The target is nucleoside diphosphate kinase: MERTLVMIKPDGVERNLIGKIINIFEEKGLKVVAIKKLRLTKEQAKAFYIVHKDRPFYESLTDYISSGSVVAIVFEGENAIKKVREIMGATDPKDAEEGTIRKLFGLNKEKNTVHGSDSPESAKKEINFFFSESELIAAE

The starting binder is a nanobody, numbered sequentially along its chain: EVQLVESGGGLVQAGGSLGLSCSASGLIFSEYEMGWYRQAPGKQREFVARISTYGSTNYADTVKGRFTISRDNAKNTVYLQMNSLKPEDTAVYYCSSDDRYLETYWGQGTLVTVSS

In silico complex, binder last:
């Protein structure tokens, strides 16, 4: 069983989409292992997205992610990283596949509702960013 | 300047096969999710396939089992192998690159025509 991180972005939290998004993932056979709601500081947002520190959008992205509360969720399932990314859809909501979270709820490329880990390596790093080992063991 | 250049389009008989390729320049190719979309006359552009930076693939239901996306990071190239082609696959095929944040880039497209 593979684990991945989903983060519901500030635009999804503000619009009360937390329950709807979790339900979509659970209907697709993904299990919630851990969940936490928090507000990242700018410094924390920069640490989370450090792999993009040299990209021109880095300041805008980290400003946005720290602009309101987010919900971090660890999902588990067979091929969870791939499944989550299929369910999320393409980055730009207008190009997202029918039935995906971004098609249903995304506002634009930046305010596209959800983040999902893109590799096993990033999933491990992103999960550990939000959850301690004791939090993950307790959720088993 | 980011450029995506598709090639391999053309006319093919139903049941046939066709390979598309897309060469990318002006970006660090290994950091982008790559994909293929298509647009038939009078229809909206639709998703066909995408391949993540670590090689995981996703396909539209209409092409699963018939199309294969792959990438060669050494050549900055993404491919779409299309088998068992149907007239419904007739469209302009667009290569895409996606940094999964704010930047999405598109090629000019290559026409694929599948005759019955």
């Amino acid at each position: 069983m593979e684990r991945t991180l989903v983060m519901i972005k500030p635009d999804g939290v503000e619009r009360n989409l937390i329950g709807k998004i979790i339900n979509i993932f659970e209907e697709k056979g993904l299990k919630v292992v851990a969940i936490k709601k928090l507000r990242l500081t700018k410094e924390q947002a920069k640490a989370f997205y450090i792999v993009h520190k040299d990209r021109p959008f880095y300041e805008s992205l980290t400003d946005y992610i720290s602009s309101g509360s987010v919900v971090a969720i660890v999902f588990e399932g067979e091929n969870a990283i791939k499944k989550v990314r299929e369910i999320m859809g393409a980055t730009d909501p207008k190009d997202a596949e029918e039935g995906t979270i971004r098609k249903l709820f995304g506002l634009n490329k930046e305010k596209n509702t959800v983040h999902g880990s893109d590799s096993p390596e990033s999933a491990k790093k992103e999960i550990n960013f939000f959850f301690s080992e004791s939090e993950l063991i307790a959720a088993e | 300047e980011v450029q995506l250049v598709e090639s391999g389009g053309g006319l093919v008989q139903a049941g046939g096969s066709l390979g598309l390729s897309c060469s990318a320049s002006g970006l660090i190719f290994s950091e982008y999710e790559m994909g293929w979309y298509r647009q038939a006359p009078g229809k909206q552009r639709e998703f066909v396939a995408r391949i993540s930076t670590y090689g995981s693939t996703n396909y539209a239901d209409t092409v699963k089992g018939r199309f294969t996306i792959s990438r060669d990071n050494a050549k900055n190239t993404v491919y779409l192998q299309m088998n068992s082609l149907k007239p419904e696959d007739t469209a302009v095929y667009y290569c895409s690159s996606d940094d999964r944040y704010l930047e999405t880039y598109w090629g000019q497209g290559t026409l694929v025509t599948v005759s019955s």

Every structure and binding outcome described here comes from computation, not from experiment.

## Round 1: Arg50Tyr + Asp99Tyr

The binder's Arg50 (CDR2) forms a salt bridge with target Glu97, while its Asp99 (CDR3) pairs with target Arg55 and rests against Phe57. The variant is predicted to associate far less readily than the starting sequence, which remains the working design. No reliable pose emerges. Losing two charge pairs is a plausible cause, though their shares cannot be separated.

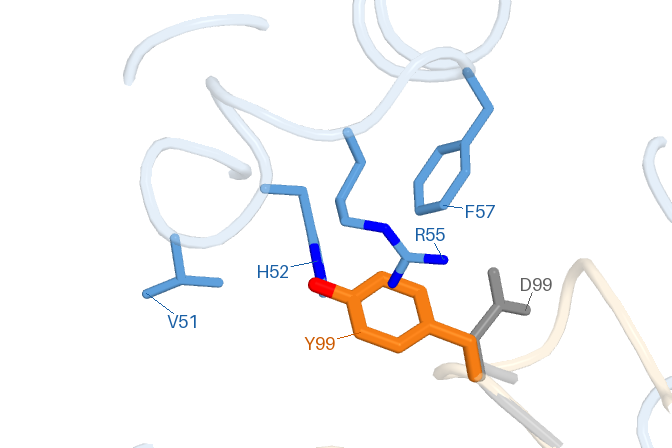
Asp99Tyr overlaid on the earlier pose near target His52, Arg55 and Phe57, with the old side chain gray, the new one orange and target residues blue. The close-ups each come from a single predicted structure, whose polar contacts are dashed; the text goes by what most predictions agree on, which may be fewer bonds.

## Round 2: Thr104Asp

Thr104, in the binder's CDR3, only grazes target Lys109. The prediction for Thr104Asp is far worse than for the working design, and the mutation is dropped. Its placement is uncertain, but a carboxylate evidently gains no net advantage from the nearby lysine, perhaps because it is costly to shield from water.

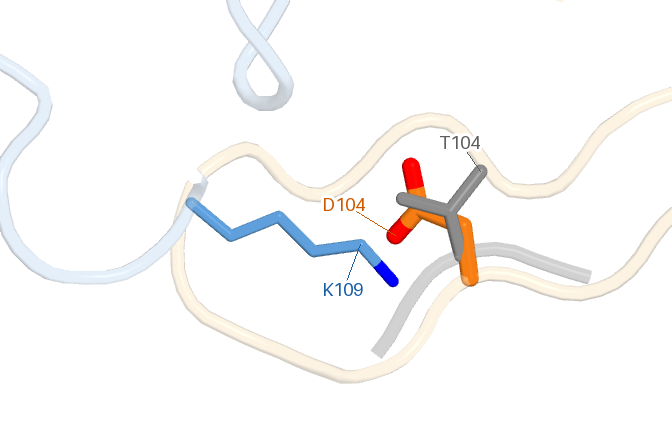
Thr104Asp overlaid on the earlier pose beside target Lys109.

## Round 3: Asp98Glu + Leu102Glu

In CDR3, Asp98 hydrogen-bonds to target Thr91, and Leu102 contacts target Phe57 while making a backbone hydrogen bond to Lys109. Predicted association is strongly disfavored relative to the working design, which stands. No convincing pose results. The longer acid at 98 may overshoot its partner, or the new charge at 102 may be poorly accommodated.

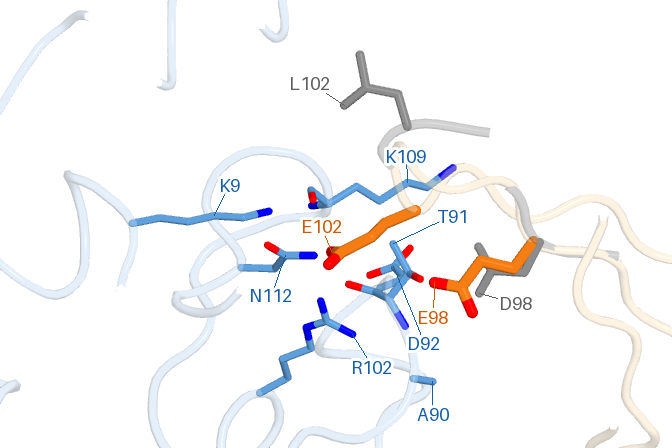
Asp98Glu + Leu102Glu overlaid on the earlier pose near target Thr91, Asp92 and Lys109.

## Round 4: Tyr54Met + Leu102Ile

The binder's Tyr54 (CDR2) lies against target Asp118 and Ser119, and its Leu102 meets target Phe57 and Lys109. The modelled bond is far weaker than in the working design, so neither mutation is kept. The binding mode is unresolved. Flexible methionine may substitute poorly for a flat ring, although isoleucine could also contribute.

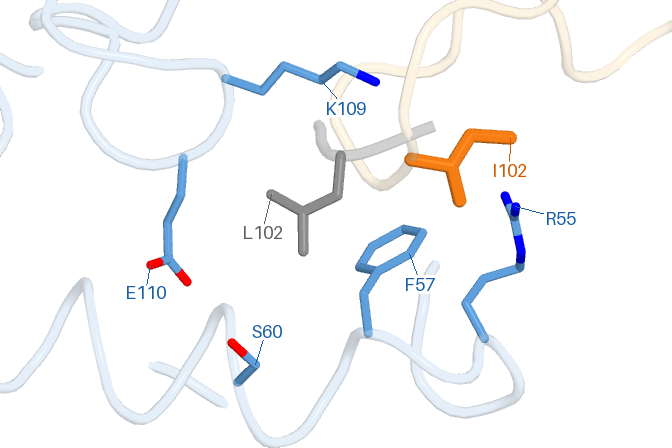
Leu102Ile overlaid on the earlier pose near target Phe57, Lys109 and Glu110.

## Round 5: Asp99Val

This mutation alone replaces the binder aspartate that touches target Arg55 and Phe57. It loosens predicted binding and is discarded. No dependable pose is found, but valine cannot pair with arginine, which suggests that the salt bridge matters.

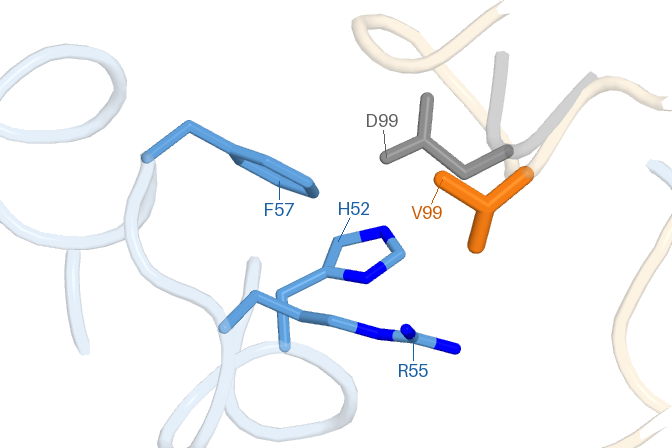
Asp99Val with target His52, Arg55 and Phe57.

## Round 6: Tyr54Ile + Leu102Asn

These mutations replace the binder's ring against target Asp118 and Ser119 and its leucine beside target Phe57. The variant is expected to associate far less readily than the working design and is set aside. Its position is undetermined. Both substitutions at 54 so far remove the ring, but each accompanies a change at 102, leaving the cause open.

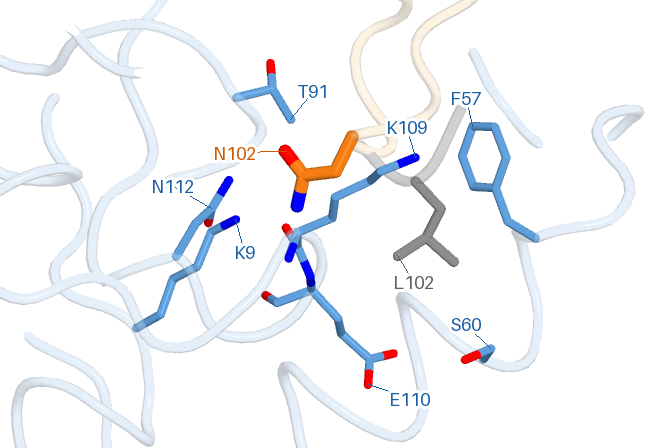
Leu102Asn overlaid on the earlier pose near target Phe57, Lys109 and Glu110.

## Round 7: Tyr32Ser + Tyr101Arg

Tyr32 (CDR1) hydrogen-bonds to target Arg55, and Tyr101 (CDR3) sits against target Phe57 and Leu61. The computed result is worse, leaving the working design unchanged. The model offers no trustworthy pose. Arginine seems a poor partner for that hydrophobic patch, though its effect is not isolated.

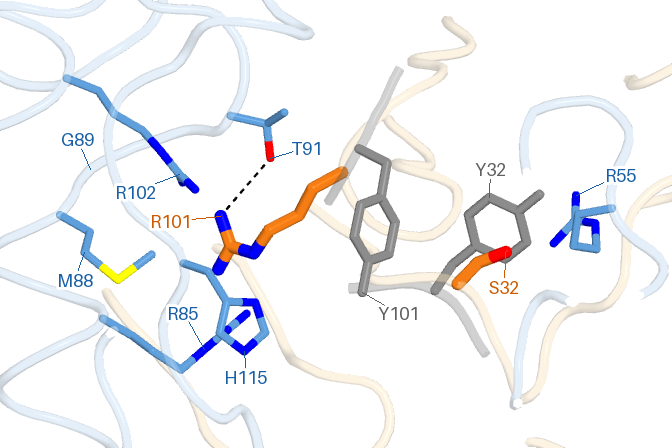
Tyr32Ser + Tyr101Arg with target Arg55, Arg85 and Thr91.

## Round 8: Asp98Ala + Arg100Ser

The binder's Asp98 bonds to target Thr91, while its Arg100 (CDR3) forms a salt bridge with target Asp118 despite lying near the like-charged Arg85. Modelled association is disfavored relative to the working design, and both mutations are dropped. No pose is well supported, and the shorter side chains probably forfeit both polar interactions.

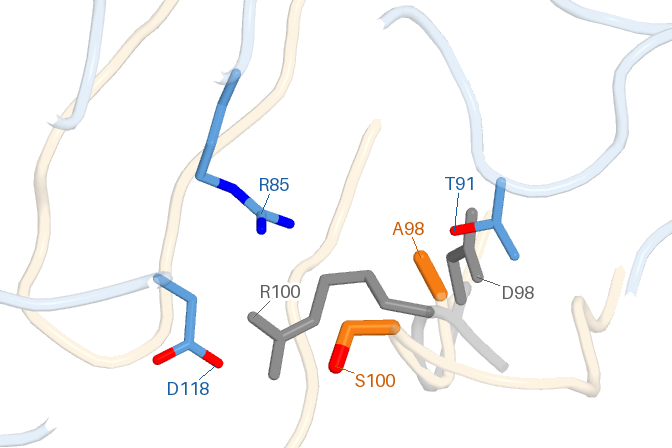
Asp98Ala + Arg100Ser with target Arg85, Thr91 and Asp118.

## Round 9: Tyr32Arg

Here the only change is to the binder tyrosine that hydrogen-bonds to target Arg55. The predicted bond is weaker than in the working design, which is retained. The geometry is uncertain, but repulsion between the two arginines is a reasonable explanation.

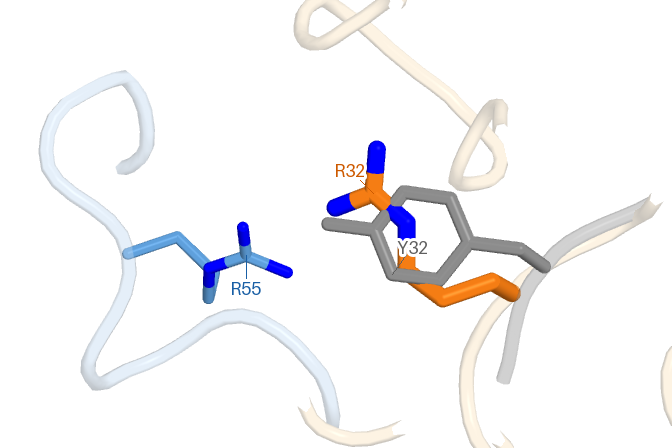
Tyr32Arg beside target Arg55.

## Round 10: Leu102Thr + Thr104Ile

The binder's Leu102 touches target Phe57 and bonds through the backbone to Lys109, which its Thr104 merely brushes. Together the mutations tighten predicted binding, and the variant becomes the working design. Thr102 keeps the backbone bond but gives up Phe57, while Ile104 nestles against target Thr91, Asp92 and Lys109. The added packing may explain the gain, although neither mutation is tested alone. The proximity of target Asp92 also suggests why an acid at 104 fared badly.

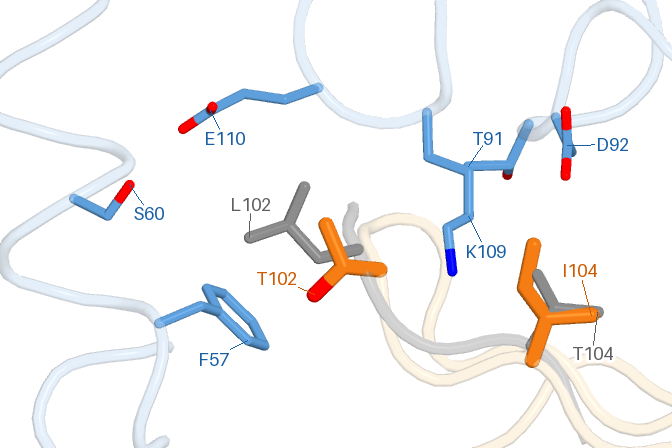
Leu102Thr + Thr104Ile with target Phe57, Thr91, Asp92 and Lys109.

## Round 11: Asp98His + Arg100Thr

The binder's Asp98 and Arg100 still engage target Thr91 and Asp118, respectively. This variant is predicted to associate far less readily than the working design and is not kept. It has no credible pose. As in round 8, disrupting both polar contacts is the likely cost.

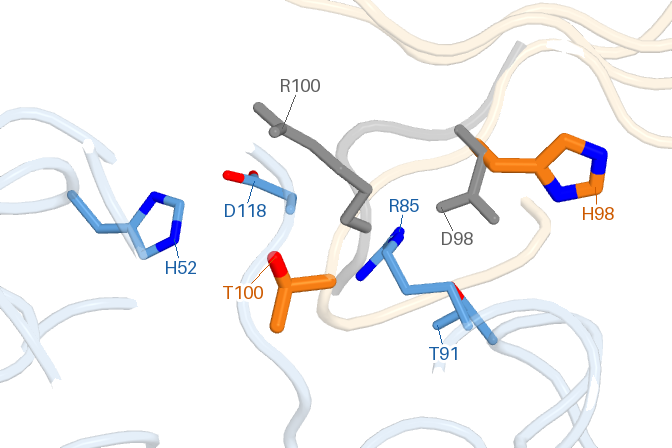
Asp98His + Arg100Thr overlaid on the earlier pose near target Arg85, Thr91 and Asp118.

## Round 12: Asn58Ser

Asn58, in the binder's CDR2, touches and hydrogen-bonds to target Glu86. The prediction for Asn58Ser is better than for the working design, which it replaces. Ser58 preserves both interactions, and binder Glu103 now contacts target Phe57. A compact hydroxyl may fit the glutamate more comfortably, but the nearly unchanged local contacts do not establish a reason.

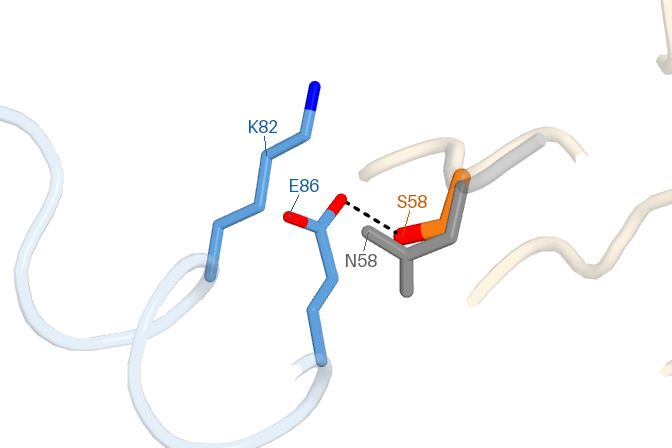
Asn58Ser with target Lys82 and Glu86.

## Round 13: Ile28Thr + Tyr32Glu

In CDR1, Ile28 has no persistent target contact, and Tyr32 hydrogen-bonds to target Arg55. Computed association is favored over the working design, so both mutations are carried forward. Neither new residue touches the target consistently, although binder Arg100 now leans against target Arg85. The tyrosine's hydrogen bond is thus dispensable here. Longer-range attraction between Glu32 and target Arg55 would fit round 9, but the contacts do not explain the gain, and Thr28 may contribute.

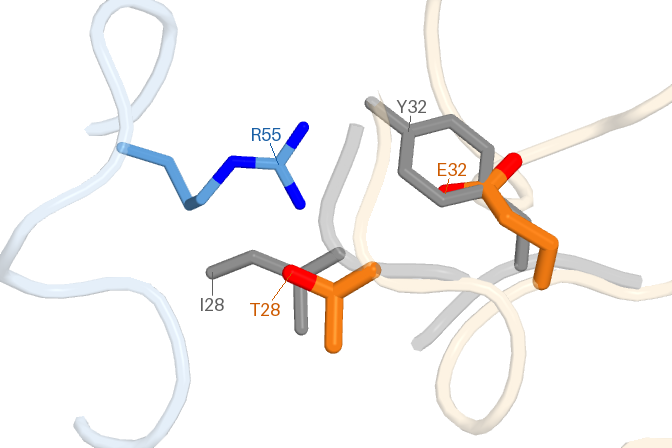
Ile28Thr + Tyr32Glu with target Arg55.

## Round 14: Tyr54Trp + Tyr101Phe

The binder's Tyr54 now covers target Asp118, Ser119 and Pro120. Its Tyr101 contacts target Phe57, Leu61 and Glu110, hydrogen-bonding to the last. The modelled bond is weaker than in the working design, and the pair is discarded. Trp54 loses target Asp118, while Phe101 loses Glu110 and picks up Tyr49 and His52. Binder Glu31 also gains a salt bridge to target Arg55. These additions apparently fail to offset the losses, suggesting that a ring alone is insufficient at one or both positions.

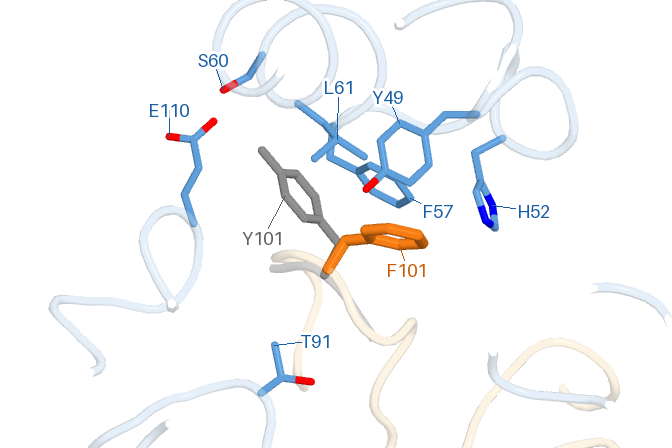
Tyr101Phe with target Tyr49, His52, Phe57, Leu61 and Glu110.

## Round 15: Arg100Gly

The binder's Arg100 lies against target Arg85 and Asp118, forming a salt bridge with the latter. Replacing it with glycine greatly loosens predicted binding, so the arginine stays. Gly100 makes only a glancing contact with target Thr91. The bridge and packing appear to outweigh any repulsion from Arg85, and glycine may also make the loop too flexible.

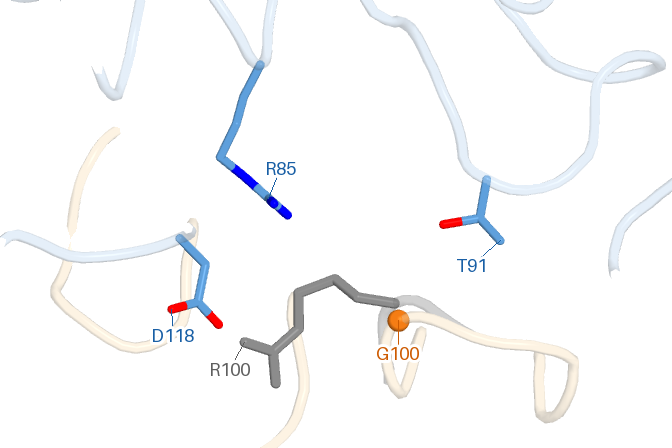
Arg100Gly with target Arg85, Thr91 and Asp118.

## Round 16: Ser56Asn + Asp99Tyr

Ser56 (CDR2) only skims target Lys82, and Asp99 pairs with target Arg55. The variant is expected to associate less readily than the working design and is not adopted. Asn56 settles against target Lys82, while Tyr99 bonds to the backbone of target Val51 and contacts His52, Arg55 and Phe57. Elsewhere, binder Arg100 loses its packing against target Arg85 and Asp118, and binder Arg50 approaches the like-charged Arg85. The new contacts probably cannot repay the lost salt bridge and these shifts, though Asn56 may share the cost.

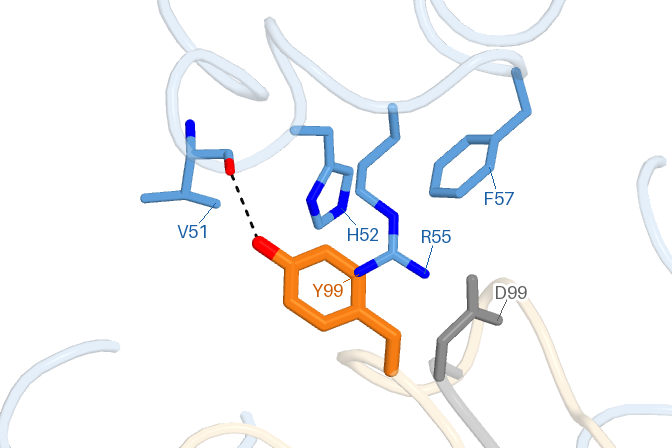
Asp99Tyr with target Val51, His52, Arg55 and Phe57.

## What the predictions favor

The best design carries Ile28Thr + Tyr32Glu + Asn58Ser + Leu102Thr + Thr104Ile, and is predicted to bind far better than the starting nanobody, with a confidently modelled interface.

Its sequence is: EVQLVESGGGLVQAGGSLGLSCSASGLTFSEEEMGWYRQAPGKQREFVARISTYGSTSYADTVKGRFTISRDNAKNTVYLQMNSLKPEDTAVYYCSSDDRYTEIYWGQGTLVTVSS

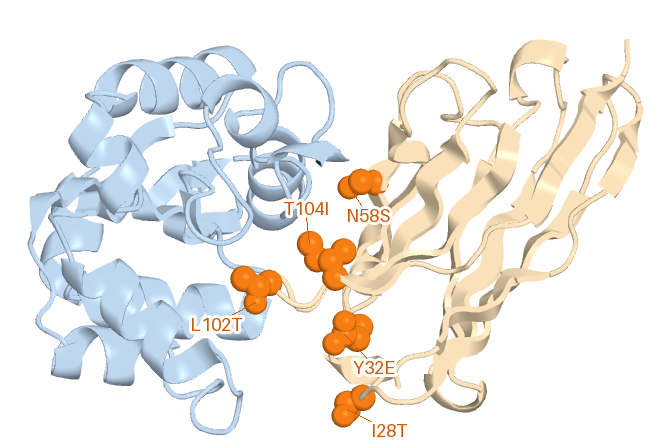
The whole final complex, with the target pale blue, the binder pale orange and the side chains that differ from the start shown as orange spheres.

The predictions favor complementary charges, most clearly binder Asp99 against target Arg55 and binder Arg100 against target Asp118. The binder's Glu33, Arg45 and Arg50 also pair with target Arg85, Asp95 and Glu97, respectively, although none is tested alone. Framework aromatics add packing, with Tyr37 and Trp106 on target Asp95 and Phe47 on target Glu97.

Around these pairs, the models favor a small hydrogen-bond donor at binder position 58 for target Glu86, and threonine at 102 together with hydrophobic isoleucine at 104 beside target Lys109. Asp98, Tyr54 and Tyr101 are best retained, on the evidence of paired mutations only. Tyr101 suits its site by combining a ring for target Phe57 and Leu61 with a hydroxyl for Glu110.

The predictions argue against an acid at binder position 104, an arginine at 32, stripping the side chain from 100, and trading the charge at 99 for additional packing.